How does a small helical protein grip a surface that is both greasy and charged? The site here, on a RelE/ParE family toxin of a type II toxin-antitoxin system from Armatimonadota, consists mostly of strands and loops, with aromatic and aliphatic side chains lying among arginines and acids. A binder has to cover the nonpolar groups while leaving the charges with partners or water. All structures and binding effects described here are computed, and none has been measured.

The target sequence: MRSIVRTDEFERELLLIEPDVARSDEFLEGVEWLLSRDPVAGLQLNNRVWSLDTSEFALIEPLTVYYTFDDKRVWLLAIRRPIERPED

The starting design, a 66-residue minibinder: NNLPPFKNEEEDIERQKLAIRTAHDVAIRMGISEQAVIIMLAQDFDKYAKIYQEQGVEALIKELFN

The two are predicted to dock like this:
Amino acid sequence: MRSIVRTDEFERELLLIEPDVARSDEFLEGVEWLLSRDPVAGLQLNNRVWSLDTSEFALIEPLTVYYTFDDKRVWLLAIRRPIERPED
Amino acid sequence: NNLPPFKNEEEDIERQKLAIRTAHDVAIRMGISEQAVIIMLAQDFDKYAKIYQEQGVEALIKELFN
Repeated sequence: MRSIVRTDEFERELLLIEPDVARSDEFLEGVEWLLSRDPVAGLQLNNRVWSLDTSEFALIEPLTVYYTFDDKRVWLLAIRRPIERPED
Repeated sequence: NNLPPFKNEEEDIERQKLAIRTAHDVAIRMGISEQAVIIMLAQDFDKYAKIYQEQGVEALIKELFN
């Protein structure tokens, strides 16, 4: 099981999206539980960066978590609201 | 080629954060998927990051799409 490292940028971005600490903590518990156990659950974008779609367990809204990992740790790099919405 | 293993993890993490920030700036301006831009930047990230930092996002867009 891997340790989770939250970068300052990730924490700041999450706070902007969800300022309610109780709700953001609950969201983070789900993300961190999954990624500490199964960091390959997301979509690999390049050799280092992965993305996790949180739509199935997001209590607030579907968000994308960008992360990377090695055999001991997962780094939460950034979080995004969707920039574009599929209209088709 | 393989990227080297974490030679310096702090540097590598900062590079990935830079890659994401750079891709975000391009994606907003071009109206395209940020994830797609992350993939594009991976083709030669050292070059693209240098262009972005030294010349700005407009120059990077020109390099990526022209």

The binder meets the target with an N-terminal loop and two helices. Each mutant is made from the working design, meaning the best binder so far.

## Tryptophan at position 13

Binder Ile13, in helix 1, rests against target Trp75. What does Ile13→Trp do?

Predicted binding is far weaker. The new ring touches target Thr7 as well as Trp75, but binder His24 loses its hydrogen bond and packing with target Arg80. The extra bulk probably shifts the helix.

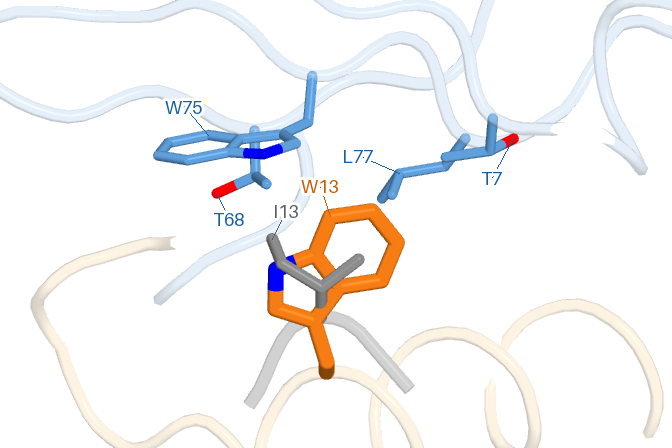
Ile13→Trp, with the old side chain in gray, the new one in orange, and target Thr7, Thr68, Trp75 and Leu77 in blue. Here and below, any dashes link polar atoms that lie close in one sampled model; the discussion ignores those that don't recur across predictions.

## Leucine at position 13

What about Ile13→Leu, at the same spot against target Trp75?

Computed binding is about level, so isoleucine stays. Leucine keeps the Trp75 contact, although binder Ala42 leaves target Asn46. An aliphatic side chain of equal size seems to serve equally well.

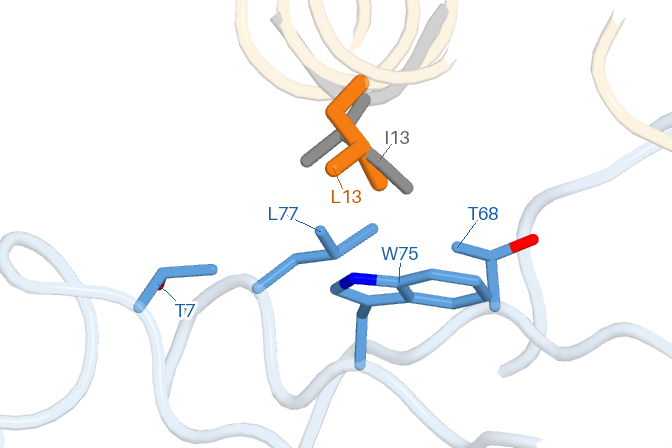
Ile13→Leu beside target Thr7, Thr68, Trp75 and Leu77.

## A charge between the helices

Binder Ser33, in the connecting loop, has no lasting contact with the target. Does Ser33→Lys matter?

The modelled interaction hardly changes, and the mutation is not kept. Lysine finds no steady partner either, presumably staying in water.

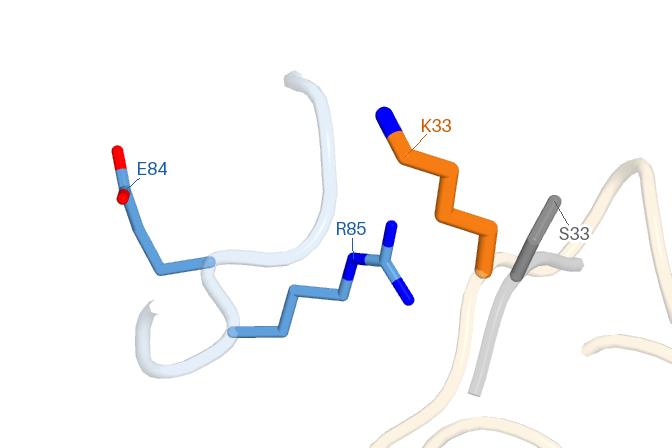
Ser33→Lys with target Glu84 and Arg85.

## Two rings and an amide

Binder Leu3 grazes target Asn47, Ile13 meets target Trp75, and Ile39 in helix 2 lies on target Leu45. How do Leu3→Gln, Ile13→Tyr and Ile39→Phe fare together?

This mutant is far inferior by the score. It cannot be placed reliably on the target, so its contacts are unknown. Tyrosine may crowd position 13 as tryptophan seemed to, but the other mutations could contribute.

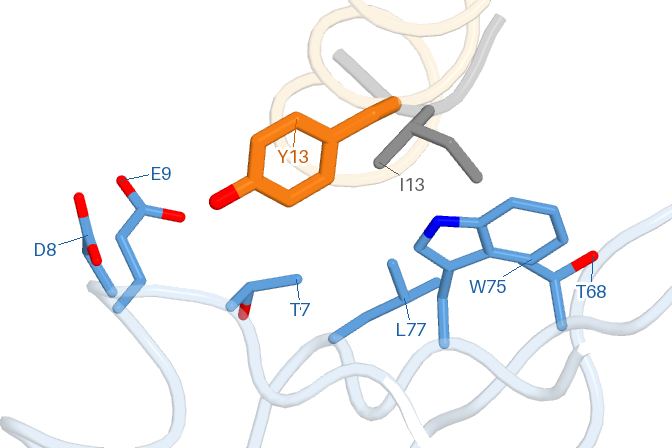
Ile13→Tyr near target Thr7, Trp75 and Leu77.

## Small changes of shape

Binder Leu3 brushes target Asn47, Ile13 touches target Trp75, and Ile32 in the connecting loop has no regular partner. What comes of Leu3→Val, Ile13→Leu and Ile32→Thr?

Predicted binding is much the same, and the starting design stays. Val3 lies against target Phe69 and Asp70, Leu13 holds Trp75, and Thr32 skims target Ile83. Binder Pro5 adds a backbone hydrogen bond to target Arg48. Extra contacts need not bring a gain.

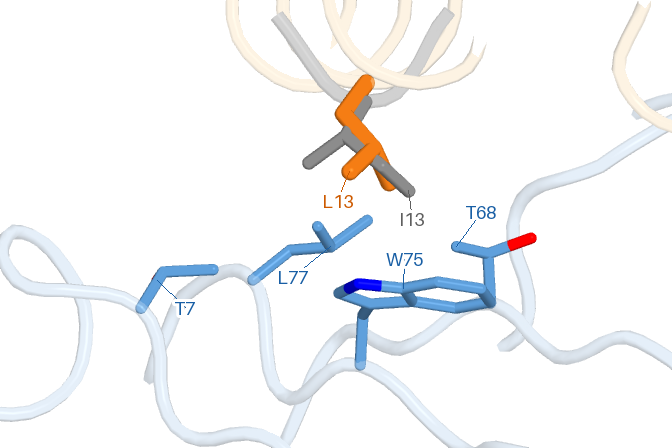
Ile13→Leu in this triple mutant, with target Thr7, Thr68, Trp75 and Leu77.

## Proline in helix 1

Binder Glu9 forms a salt bridge with target Arg73 and leans on target Trp75. What is the effect of Glu9→Pro?

Computed binding holds about steady, and glutamate is retained. Proline only brushes those two residues. The salt bridge may be worth little, and proline is often tolerated near the start of a helix.

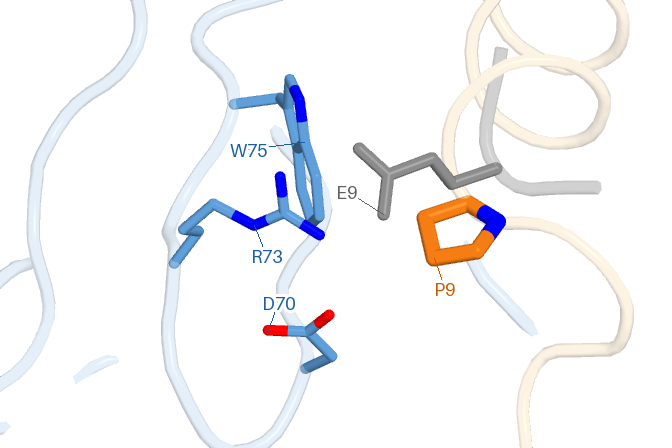
Glu9→Pro facing target Asp70, Arg73 and Trp75.

## Two glutamines and an alanine

In helix 1, binder Gln16 touches target Arg48 and Val49. In helix 2, Gln35 lies on target Leu45 and Tyr66, and Ala42 on target Asn46. What happens with Gln16→Leu, Gln35→Lys and Ala42→Ser?

Predicted binding is stronger, and this becomes the working design. Leu16 fits against target Arg48, Thr68 and Leu77. Lys35 keeps the old packing and adds a salt bridge to target Asp53, while Ser42 stays on Asn46. Binder Asp12 loses its salt bridge to Arg48. Better nonpolar burial and the new charge pair are both plausible causes, but neither is tested alone.

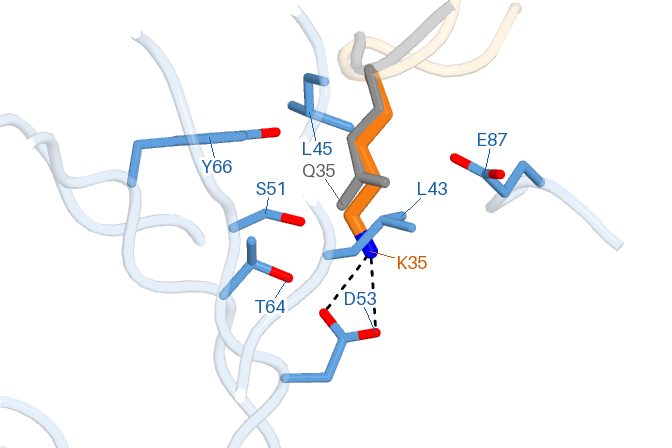
Gln35→Lys among target Leu45, Asp53 and Tyr66.

## The N-terminal loop and position 35

Binder Asn1 skims target Gln44 and Trp50, Phe6 rests on target Arg48 and Trp75, and Lys35 pairs with target Asp53. Where do Asn1→Gln, Phe6→Asn and Lys35→His lead?

The mutant is comparable by the score and is not adopted. Gln1 grazes target Lys72 and Arg73, and Asn6 has no stable contact. His35 covers target Leu45 and Tyr66 without the salt bridge. Binder Asp12 regains its bridge to Arg48, which may offset the losses.

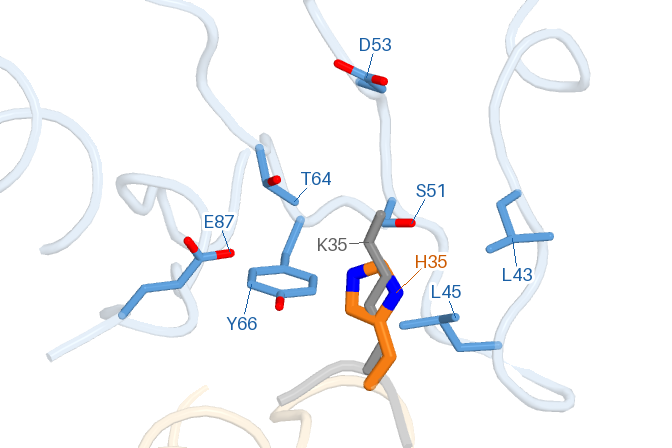
Lys35→His with target Leu45, Asp53 and Tyr66.

## Positions 3, 13 and 27

Binder Leu3 now lies against target Arg48 and Phe69, Ile13 remains on target Trp75, and Ala27 in helix 1 has no steady partner. What do Leu3→Met, Ile13→Lys and Ala27→Val bring?

Computed binding goes down sharply, and no trustworthy bound arrangement emerges. Burying a charge at position 13 is a likely cost, though it cannot be separated from the other mutations.

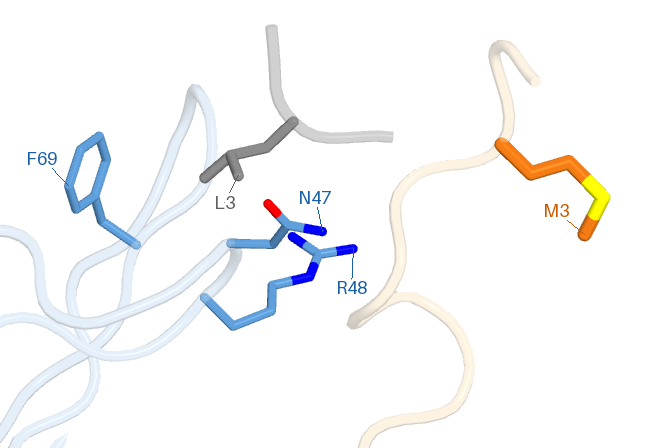
Leu3→Met, overlaid on the earlier design's pose, with target Asn47, Arg48 and Phe69.

## Lysine at position 4

Binder Pro4 sits against target Arg48 and makes a backbone hydrogen bond to it. How does the design respond to Pro4→Lys?

The modelled interaction gets stronger, and Lys4 joins the working design. It keeps the hydrogen bond, gives up the packing and adds nothing new, so the contacts do not explain the gain.

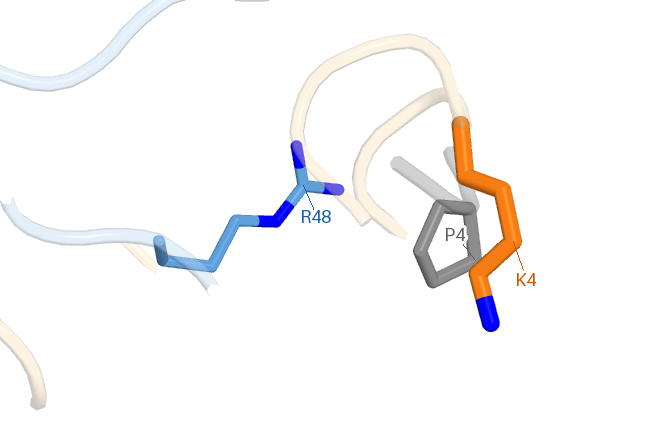
Pro4→Lys next to target Arg48.

## A ring at the N-terminus

Binder Asn1 now makes a backbone hydrogen bond to target Arg48. What follows from Asn1→Trp?

The mutant is expected to be a weaker binder. Trp1 settles on target Asn46 instead, and binder Phe6 leaves target Arg48 and Trp75, although binder Asp12 pairs with Arg48 again. The ring may draw the loop into a less favorable arrangement.

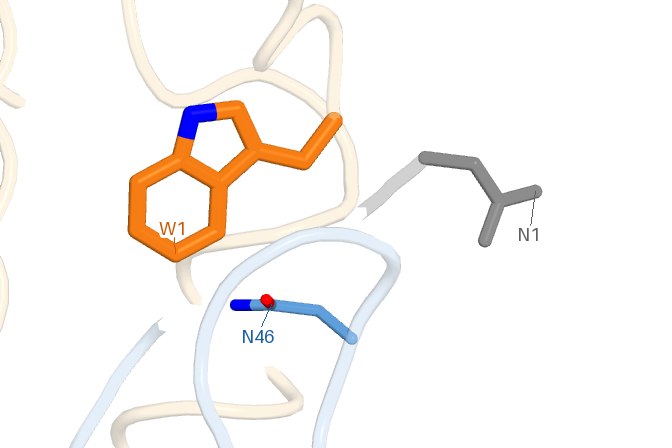
Asn1→Trp near target Asn46, with the old binder overlaid on the new pose.

## Three aromatic side chains

Binder Glu34, in helix 2, hydrogen bonds to target Tyr66 and forms a salt bridge with target Arg80. Binder Lys4 has its backbone bond to target Arg48, and Ile39 covers target Leu45. What do Lys4→Trp, Glu34→Phe and Ile39→Phe do?

Predicted binding is much weaker. Trp4 rests on Arg48, Phe34 touches target Leu45, Tyr66 and Ile83, and Phe39 finds no steady contact. Binder Lys35 also loses target Asp53 and Tyr66. New packing, here and elsewhere, apparently cannot repay the lost polar bonds.

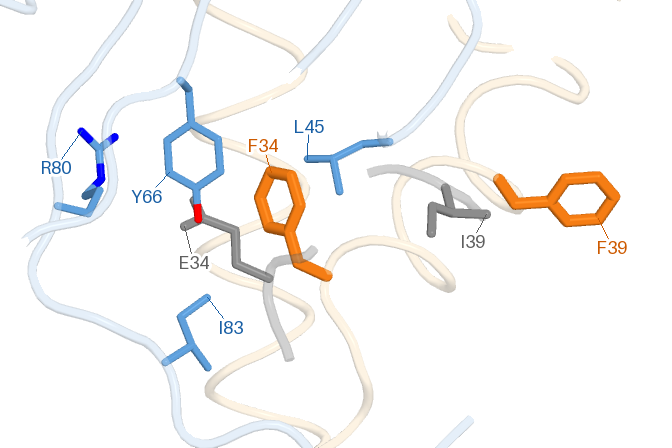
Glu34→Phe and Ile39→Phe with target Leu45, Tyr66, Arg80 and Ile83.

## Positions 5, 16 and 38

Binder Pro5 grazes target Arg48, Leu16 nestles among target Arg48, Thr68 and Leu77, and Ile38 in helix 2 covers target Leu45 and Tyr66. How do Pro5→Gln, Leu16→Tyr and Ile38→Asn turn out?

The modelled interaction gets far weaker, and the binder's placement is uncertain. Tyrosine could be too large for its niche, or asparagine too polar for its patch.

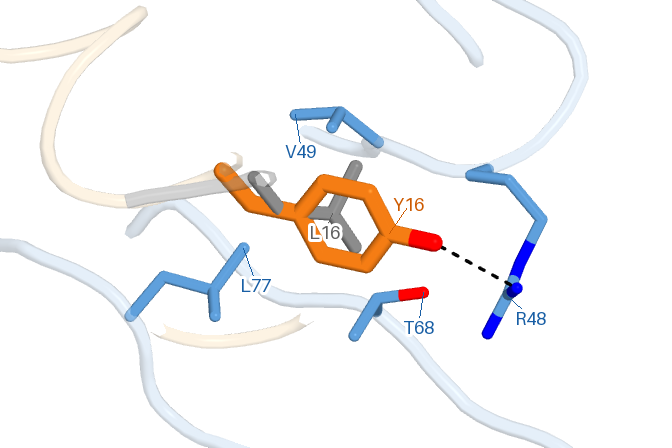
Leu16→Tyr amid target Arg48, Val49, Thr68 and Leu77.

## Swaps within chemical families

Binder Phe6 touches target Arg48 and Trp75, Lys17 in helix 1 touches target Thr7, and Glu34 bonds to target Tyr66 and Arg80. What results from Phe6→Tyr, Lys17→Arg and Glu34→Asp?

Computed binding goes down. Tyr6 makes no lasting contact, Arg17 adds target Leu77, and Asp34 touches only target Ile83. Binder His24 also loses its hydrogen bond to Arg80. Aspartate, one carbon shorter, probably cannot reach glutamate's partners, though it may not be the only cause.

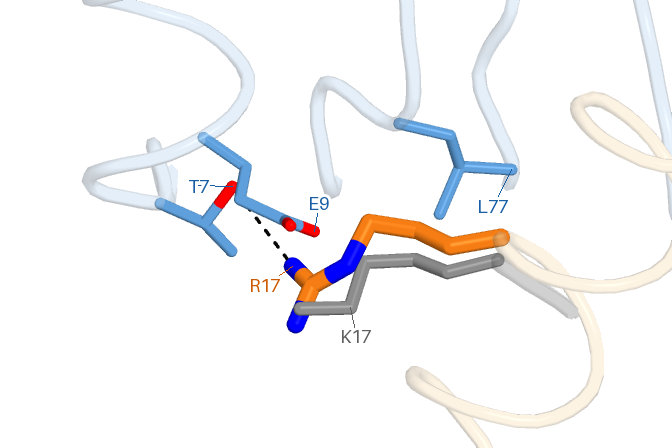
Lys17→Arg beside target Thr7, Glu9 and Leu77.

## Along helix 1

Binder Lys17 rests on target Thr7, Thr22 has no regular partner, and His24 hydrogen bonds to target Arg80. What about Lys17→Gln, Thr22→Ile and His24→Glu?

This mutant is superior by the score and becomes the working design. Gln17 hydrogen bonds to Thr7 and the backbone of target Leu77, and touches target Glu9. Glu24 forms a salt bridge with Arg80, while Ile22 stays off the interface. Binder Ile13, Leu16 and Ile20 gain target Leu77, Val49 and Ala78, respectively. The new polar bonds may together seat the helix more closely.

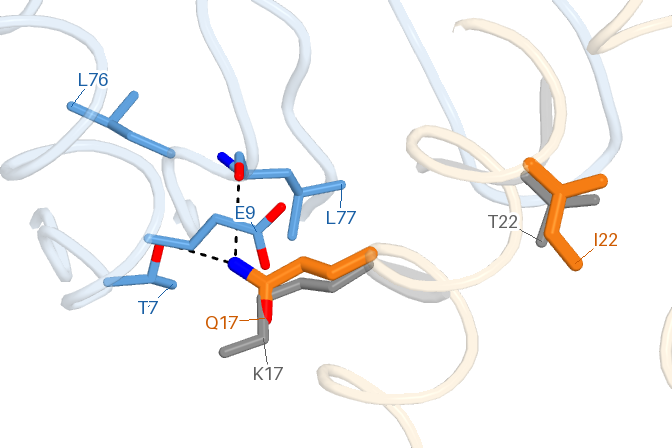
Lys17→Gln and Thr22→Ile with target Thr7, Glu9, Leu76 and Leu77.

## Positions 2, 20 and 42

Binder Asn2 now hydrogen bonds to target Trp50 and Thr68 and to the backbone of target Arg48 and Phe69. Binder Ile20 lies on target Tyr66, Leu77 and Ala78, and Ser42 hydrogen bonds to target Asn46. How do Asn2→Val, Ile20→Phe and Ser42→Ala compare?

The result is expected to be a far weaker binder. Val2 merely skims target Asn47 and Asp70, and Ala42 keeps only its packing. Phe20 adds target Val49, but binder Gln17 loses its bond to the Leu77 backbone. Missing hydrogen bonds and crowding under helix 1 could both be responsible.

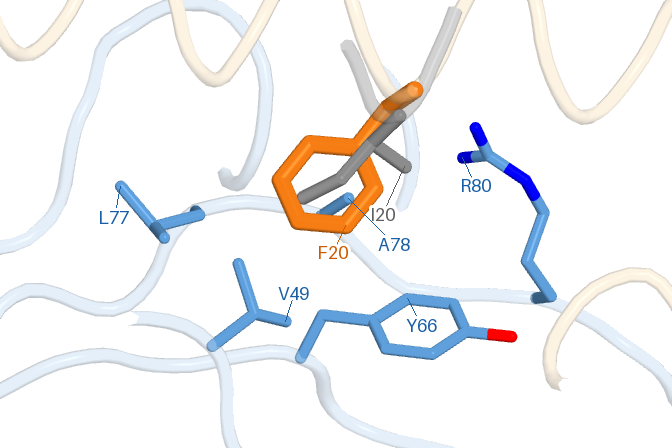
Ile20→Phe among target Val49, Tyr66, Leu77, Ala78 and Arg80.

## Rearranging charges

Binder Glu9 pairs with target Arg73 and Lys35 with target Asp53, while Gln43 in helix 2 has no stable contact. What is the effect of Glu9→Pro, Lys35→Gln and Gln43→Glu?

Predicted binding is weaker. Gln35 still covers target Leu45 and Tyr66, but neither Pro9 nor Glu43 engages the target. Each salt bridge proved dispensable in an earlier mutant, so the cost may come from losing both, or from the new negative charge at position 43.

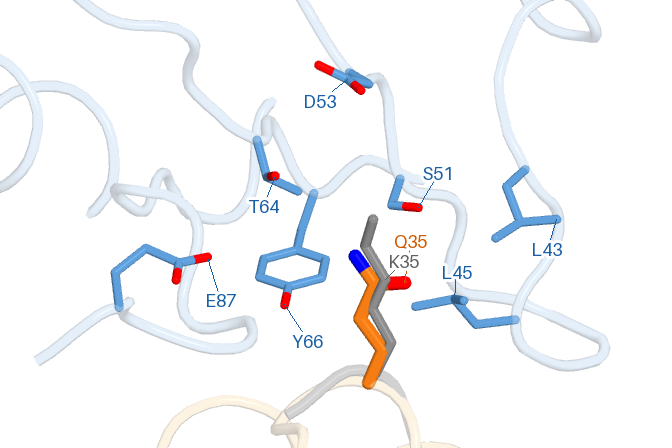
Lys35→Gln near target Leu45, Asp53 and Tyr66.

## Methionine at position 6

Binder Phe6 now lies against target Arg48, Thr68 and Trp75. Does Phe6→Met make a difference?

Computed binding barely moves, and phenylalanine stays. Met6 has no lasting contact and helix 1 sheds some packing, while binder Pro5 settles on Arg48. As with asparagine here earlier, the ring appears to contribute little.

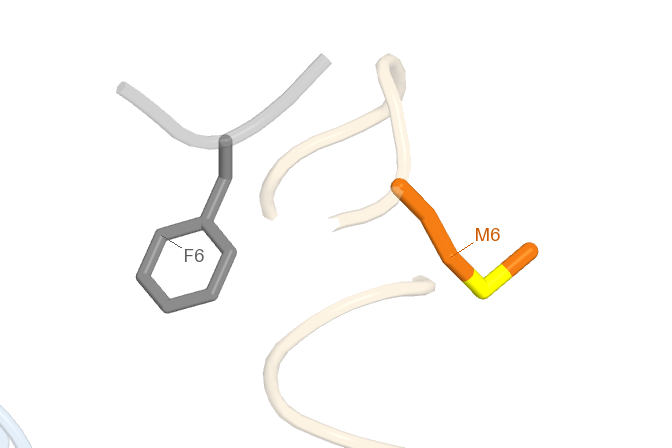
Phe6→Met, with the old binder overlaid on the new pose and no target residue near enough to draw.

## What this target wants

The best design overall carries Pro4→Lys, Gln16→Leu, Lys17→Gln, Thr22→Ile, His24→Glu, Gln35→Lys and Ala42→Ser. Its predicted binding is far stronger than that of the starting design, and its interface is modelled with confidence.

Its sequence: NNLKPFKNEEEDIERLQLAIRIAEDVAIRMGISEKAVIIMLSQDFDKYAKIYQEQGVEALIKELFN

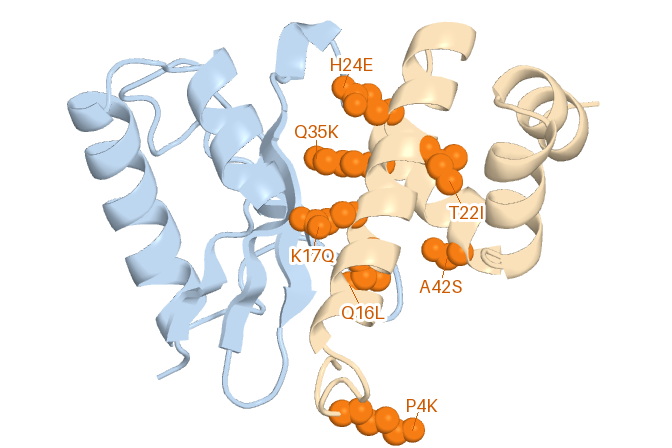
The final complex, with the target pale blue, the binder pale orange, and side chains that differ from the start as orange spheres.

The predictions favor a core of medium-sized aliphatic side chains. Binder Ile13 (or leucine), Leu16 and Ile20 cover target Trp75, Leu77, Val49 and Tyr66, while binder Ile38 and Ile39 cover target Leu45. Every mutant with an aromatic or polar replacement at these positions has much weaker computed binding, although only tryptophan at 13 is tested alone.

Around that core, the predictions favor polar groups with enough reach: glutamates at binder positions 24 and 34 for target Arg80, glutamine at 17 for target Thr7 and the Leu77 backbone, and lysine at 35 for target Asp53, though histidine seems tolerated there. Binder Asn2 and Ser42 add hydrogen bonds. These preferences come from combined mutations, whereas lysine at 4 helps on its own, for unclear reasons.

Binder positions 6, 9 and 33 look forgiving. The changes that the predictions argue against are bulk or polarity in the core, a shorter or nonpolar side chain at 34, and tryptophan at the N-terminus.